# Minibinder substitutions against a Euplotes crassus glutaredoxin domain

The surface covered by the binder lay around the Cys-Pro-Phe-Cys motif of a glutaredoxin domain-containing protein from Euplotes crassus, where loops meet the start of a helix. All structures and effects described here were model-based predictions, untested by experiment.

Target sequence: MGCTFSQDSSGSPSKGMMKSSVDELIDTNPVMIFSKSYCPFCNKAKQLLSKLNVRYKSIELDQVREGTRMQSLLRAKSGQSTVPNIYINKQHIGGSDDLERKFHTKELHALLDQAGVSHS

Starting minibinder: QQQQQQLQRVFRRLFRNRNRSAAFAALREAARRILRENGADWEEFERLLEQLAARVGRLGEEDAEEAFDAFFQFFFQLLQRHQQRQQKKQQQ

Predicted structure:
Amino acid sequence: MGCTFSQDSSGSPSKGMMKSSVDELIDTNPVMIFSKSYCPFCNKAKQLLSKLNVRYKSIELDQVREGTRMQSLLRAKSGQSTVPNIYINKQHIGGSDDLERKFHTKELHALLDQAGVSHS
Amino acid sequence: QQQQQQLQRVFRRLFRNRNRSAAFAALREAARRILRENGADWEEFERLLEQLAARVGRLGEEDAEEAFDAFFQFFFQLLQRHQQRQQKKQQQ
């Protein structure tokens, strides 16, 4: 089933069975942060979620071999080339400022509830 | 604010001269002087700067410059927050 897929430049239904590492991380982690270890804004986003007692997964793109490729895939998928790049319940949230805005407007709480994610 | 722009130009010149240690030490000292009055902001800045310092030697030149610029912007966001607190206290 997933062993043999040919891929050209166009998207086909058969390619949809093969996921990139970015898609897999987003699909398997209700709260997902694509991060860089030296980025203070990534830490700011992580601190907000930790303050709310939200479990999240993060990957440090500067510390993994495929990080540059993953960032390119994220740009293609989300339109965002910067970190932090945050997904909740498979939905693109944006960066640190977007997360903070949704917190202050209570939209973040609703997103976490819809995702079935415990929070304060 | 003119002091802020002047300070940024000094740090960029140090960084371009490949004296990255001195640039980070100067940023750390400037942040200590201003942010220490707000312990939470200082703790956040210092912890993140220590993480960067441990990695900066392994970064390429473009990544190291990007990291420094991001830290400088982070410092000025914290400075703005500090100045807003001082304005609010003076209005009381």

Each step altered the binder and was compared with the current lead, initially the starting design, which had no reliably modelled position on the target.

## Step 1: Arg55 to Tyr and Ala67 to Asn

Our model estimated that Arg55 to Tyr with Ala67 to Asn diminished binding. The pair removed a positive charge from helix 3 and added a polar amide to helix 4. Neither design docked convincingly, so contacts could not explain the decline, and the pair was dropped.

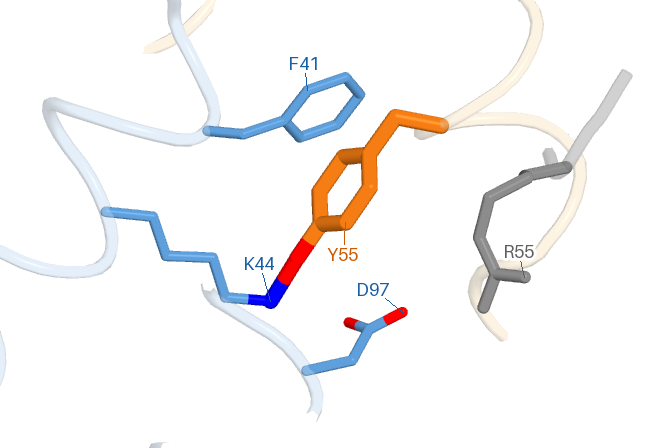
Binder Arg55 to Tyr with target Phe41, Lys44 and Asp97; close-ups show old side chains in gray, new ones in orange and target residues in blue. Here and below, any dashes link polar atoms that lie close in one sampled model; some don't hold up in repeat predictions, and the text doesn't count them.

## Step 2: Leu59 to Lys

The Leu59 to Lys substitution reduced predicted affinity for the target. It put a positive charge in place of a hydrophobic residue in the loop between helices 3 and 4. Placement remained uncertain, and leucine stayed.

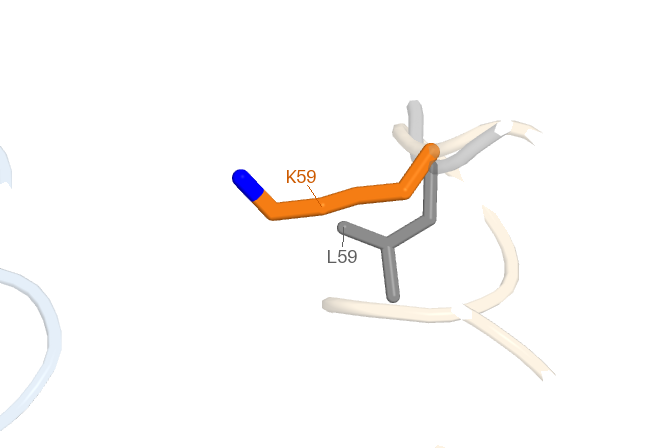
Binder Leu59 to Lys, with no target residue near enough to draw.

## Step 3: Leu59 to Glu and Glu66 to Ala

In the prediction, Leu59 to Glu with Glu66 to Ala rendered the binder less sticky toward the target. The pair moved a negative charge from helix 4 into the loop. It yielded no dependable contacts and was discarded.

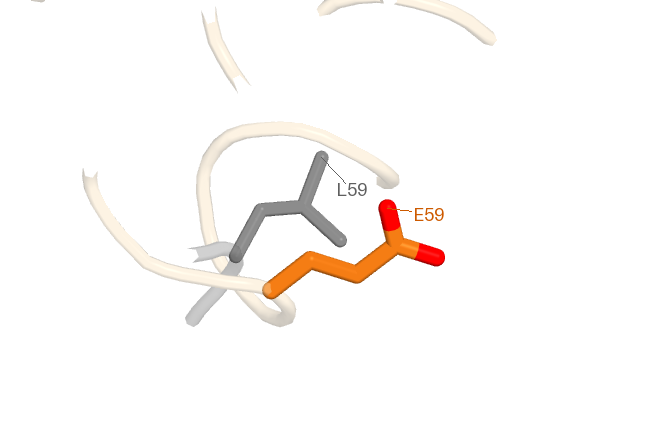
Binder Leu59 to Glu, with no target residue within drawing range.

## Step 4: Leu48 to Tyr and Leu59 to Ser

Next came Leu48 to Tyr with Leu59 to Ser. Together they hurt predicted binding. Helix 3 gained an aromatic ring and the loop a small hydroxyl, but docking stayed unresolved, and both leucines were retained.

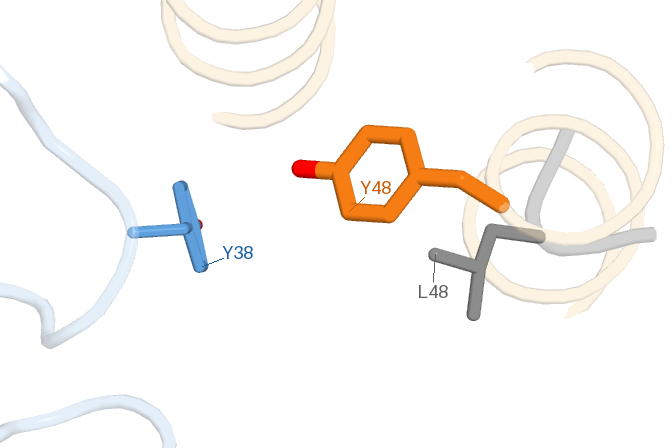
Binder Leu48 to Tyr with target Tyr38.

## Step 5: Glu44 to Asn and Leu59 to Lys

Our model estimated that Glu44 to Asn with Leu59 to Lys weakened binding. Neutralizing the helix 3 acid did not rescue the loop lysine, and the lead was unchanged. Every variant replacing Leu59 had fared worse, perhaps because leucine supported the binder's fold, though no trustworthy interface was available to explain it.

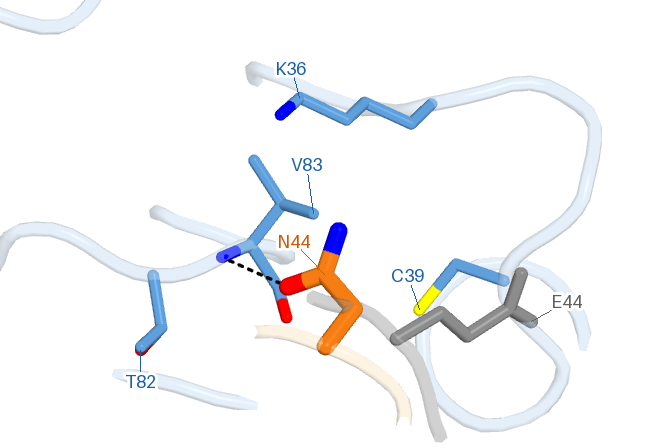
Binder Glu44 to Asn with target Lys36, Cys39, Thr82 and Val83.

## Step 6: Leu48 to Lys

The Leu48 to Lys substitution lowered computed affinity and was rejected. Charging this helix 3 position may have disrupted hydrophobic packing, but the binder's placement was too uncertain to tell.

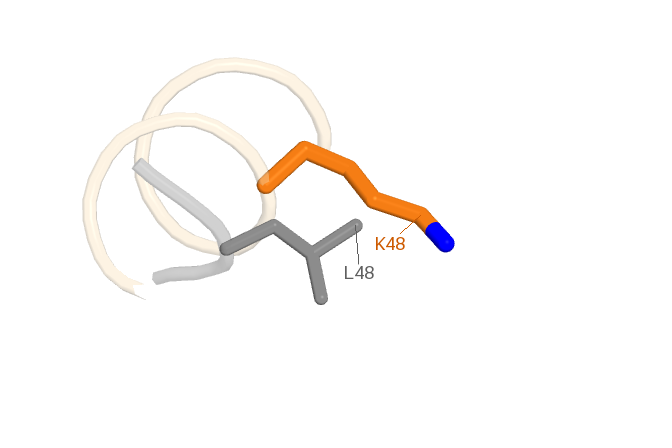
Binder Leu48 to Lys, with no target residue close enough to show.

## Step 7: Phe74 to Thr and Gln77 to Leu

Phe74 to Thr with Gln77 to Leu made the binder less sticky in the model. Helix 4 lost an aromatic ring and gained a hydrophobic side chain one turn later. No clear binding mode emerged, and neither change was kept.

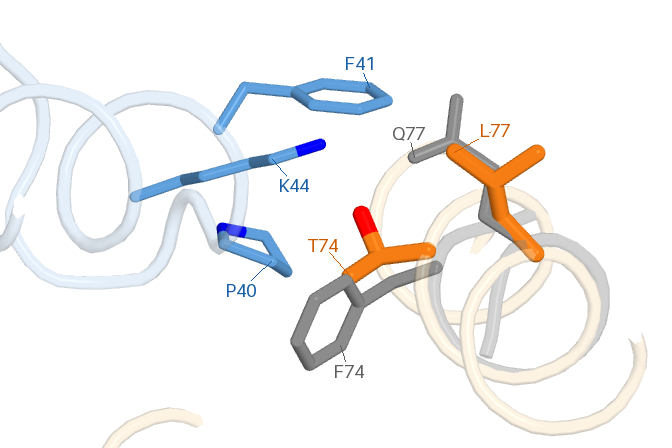
Binder Phe74 to Thr and Gln77 to Leu with target Pro40, Phe41 and Lys44.

## Step 8: Ala67 to Gly and Phe74 to Leu

This step combined Ala67 to Gly and Phe74 to Leu. The combination hurt modelled binding and was set aside. Glycine tends to loosen helices, and leucine lacks a flat ring, but neither helix 4 change was isolated and no reliable contacts formed.

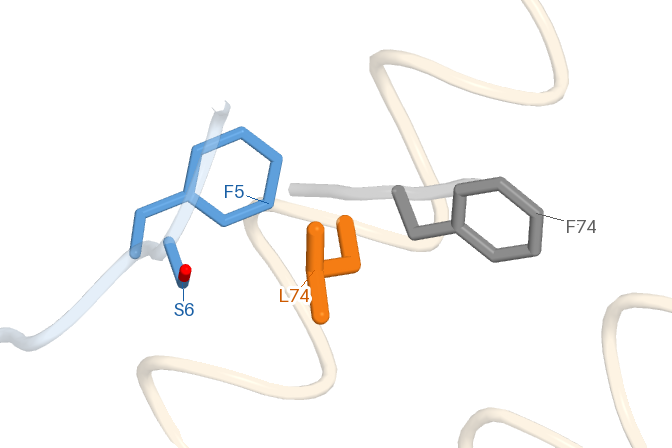
Binder Phe74 to Leu with target Phe5 and Ser6.

## Step 9: Gln77 to Ala

Our model estimated that Gln77 to Ala diminished binding. Trimming this helix 4 side chain to a methyl left the docking ambiguous and the decline unexplained. Glutamine remained.

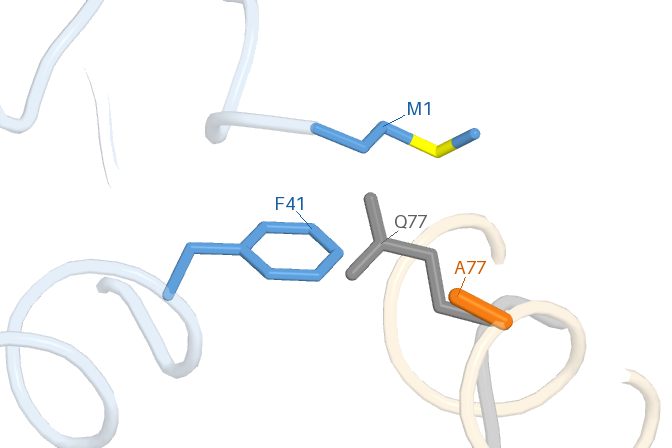
Binder Gln77 to Ala with target Met1 and Phe41.

## Step 10: Glu66 to Arg

The Glu66 to Arg substitution reduced expected affinity. Reversing this helix 4 charge produced no credible complex to interpret, and the starting design remained the current lead.

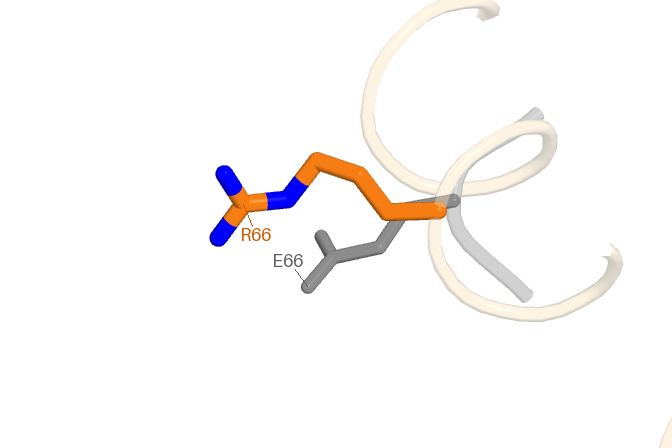
Binder Glu66 to Arg, with no target residue near enough to appear.

## Step 11: Glu66 to Asp and Gln77 to Tyr

In the prediction, Glu66 to Asp with Gln77 to Tyr rendered the binder far stickier. A well-defined complex appeared where there had been none. On helix 4, Asp66 formed a salt bridge with target Lys36, while Tyr77 rested against target Phe41 and Lys44.

The shorter acid may have positioned its charge better, and the ring offered a broad surface for another aromatic and for lysine's hydrocarbon stem. Their contributions could not be separated. Both entered the current lead.

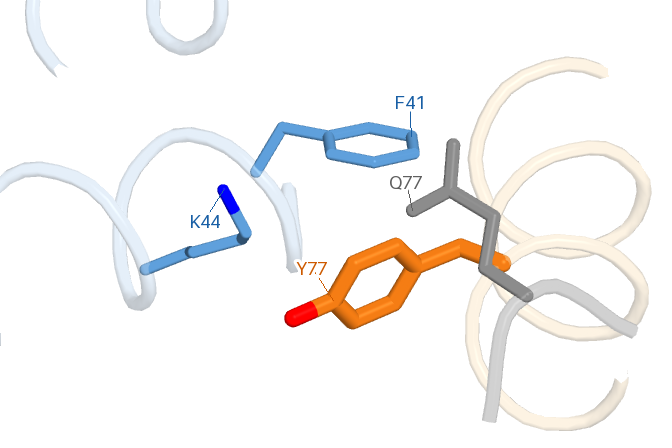
Binder Gln77 to Tyr with target Phe41 and Lys44.

## Step 12: Asp63 to Leu

Then came Asp63 to Leu. It left predicted binding about the same. On helix 4, Asp63 had formed a salt bridge with target Lys36 and had both hydrogen-bonded to and packed against target Tyr38. Leucine kept only the packing, so added hydrophobic surface may have offset the lost polar contacts. Aspartate stayed.

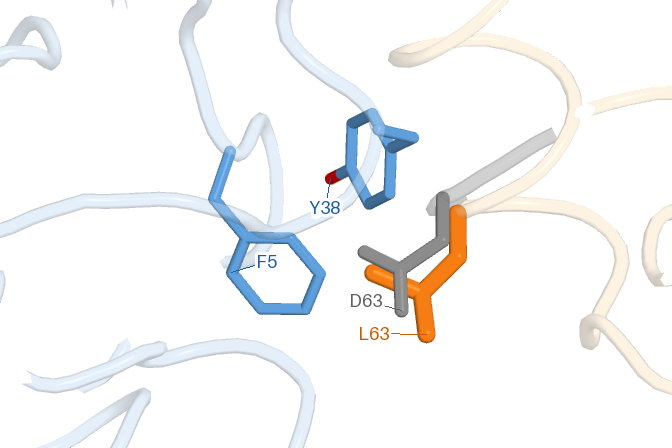
Binder Asp63 to Leu with target Phe5 and Tyr38.

## Step 13: Arg55 to Tyr

Our model estimated that Arg55 to Tyr, this time alone, greatly diminished binding. From helix 3, arginine had hydrogen-bonded to target Ser37 and formed a salt bridge with target Asp62. With tyrosine, the binder lost its well-defined placement altogether. This suggested that the long, positively charged side chain helped anchor the complex, and Arg55 was retained.

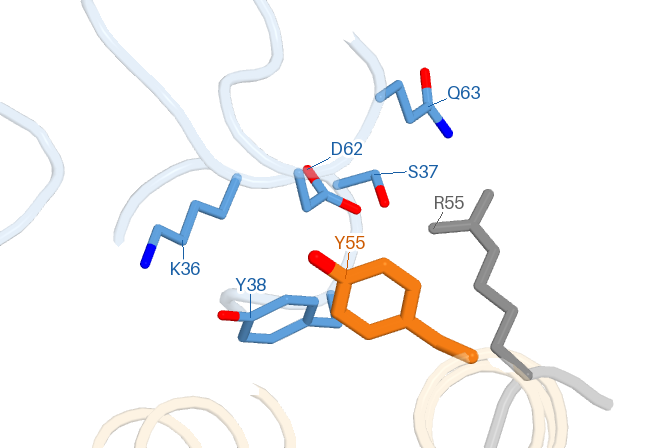
Binder Arg55 to Tyr with target Lys36, Ser37, Tyr38, Asp62 and Gln63.

## Step 14: Phe71 to Asn

The Phe71 to Asn substitution enhanced predicted affinity. On helix 4, phenylalanine had lain against target Pro40. Asparagine preserved that contact and added a hydrogen bond to the backbone of target Tyr38, while binder Phe74 gained contact with target Lys44. The small amide probably satisfied an exposed backbone group and may have let the helix settle closer. Asn71 joined the current lead.

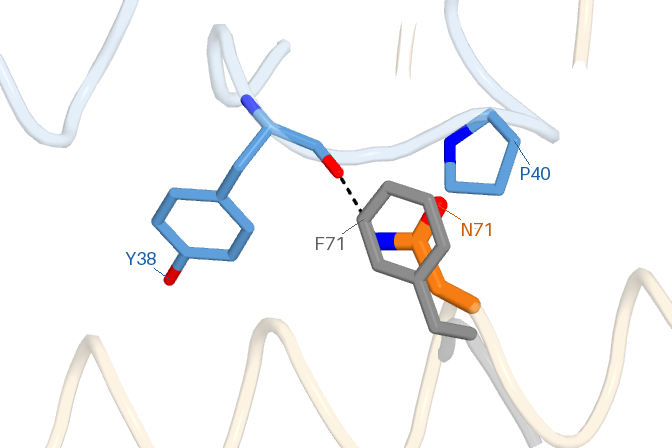
Binder Phe71 to Asn with target Tyr38 and Pro40.

## Step 15: Leu52 to Ala

Leu52 to Ala left the modelled binder essentially no more or less sticky. Both side chains touched target Tyr38 from helix 3, suggesting that a methyl supplied enough surface there. The lead kept leucine.

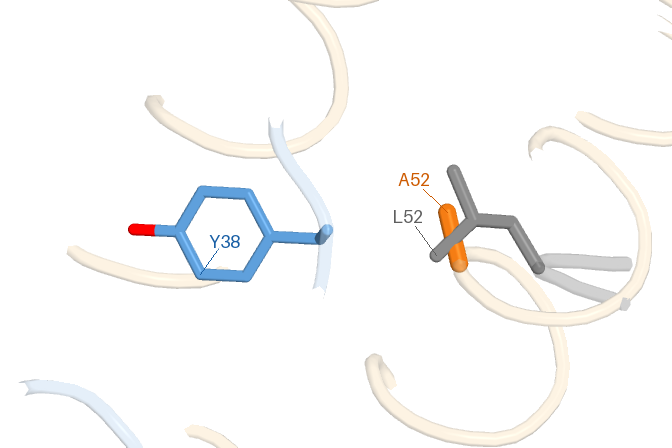
Binder Leu52 to Ala with target Tyr38.

## Step 16: Glu44 to Trp and Arg81 to Ile

This step paired Glu44 to Trp with Arg81 to Ile. Together they helped predicted binding, and both were kept. On helix 3, Glu44 had hydrogen-bonded to target Gln47, whereas tryptophan spread across target Pro40, Asn43, Lys44 and Gln47. Position 81, on helix 4, made no persistent target contact before or after.

Meanwhile, binder Asp66 lost a hydrogen bond to target Tyr38, and binder Tyr77 lost contact with target Phe41. The broad indole plausibly outweighed those losses, although its effect was not isolated.

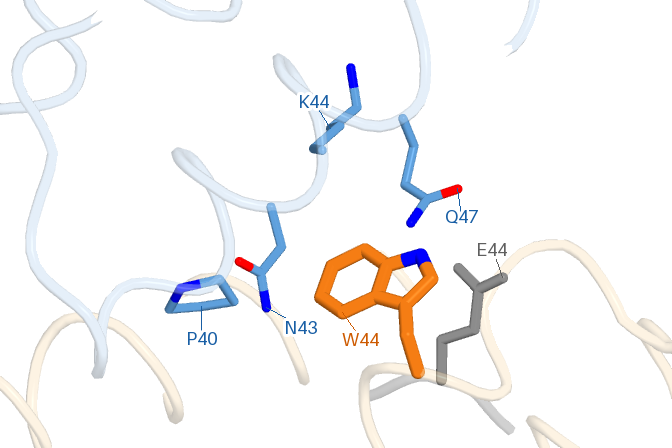
Binder Glu44 to Trp with target Pro40, Asn43, Lys44 and Gln47.

## The resulting design

The best design carried Glu44 to Trp, Glu66 to Asp, Phe71 to Asn, Gln77 to Tyr and Arg81 to Ile. It was predicted to bind far better than the start, through a confidently modelled interface.

Final minibinder: QQQQQQLQRVFRRLFRNRNRSAAFAALREAARRILRENGADWEWFERLLEQLAARVGRLGEEDAEDAFDANFQFFFYLLQIHQQRQQKKQQQ

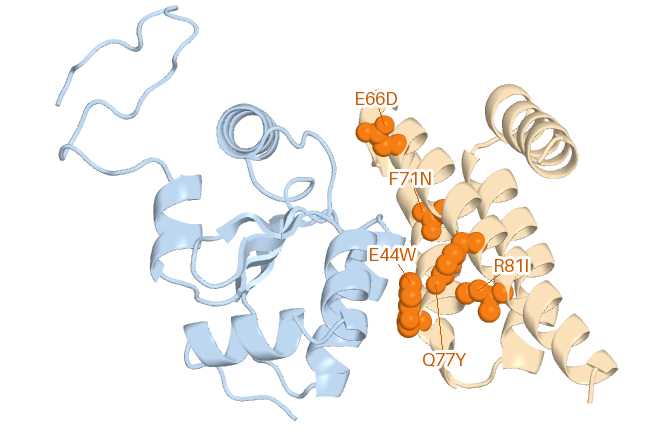
The whole final complex, with the target in pale blue, the binder in pale orange and side chains differing from the start as orange spheres.

## What this target wants from a binder

The predictions favored two helices covering target Tyr38, Pro40, Phe41 and Lys44. Binder Leu48, Leu52, Asp63, Asp66 and Ala67 surrounded the tyrosine, with alanine tolerated at 52 and leucine at 63. Binder Phe45 and Leu48 met the proline, and Gln73 met the phenylalanine. The aromatic rings of binder Trp44, Phe74 and Tyr77 lay along the target's helix, all touching its Lys44.

Polar side chains were favored where they reached the target's loop: binder Arg55 for target Ser37, and a small amide at binder position 71 for the backbone of target Tyr38. The earlier salt bridges to target Lys36 and Asp62 were not evident in the final model, so they appeared less essential than the packing and hydrogen bonds.

The clearest substitution to avoid was Arg55 to Tyr. More tentatively, because those comparisons lacked reliable complexes, the predictions disfavored lysine at binder positions 48 and 59, arginine at 66 and alanine at 77.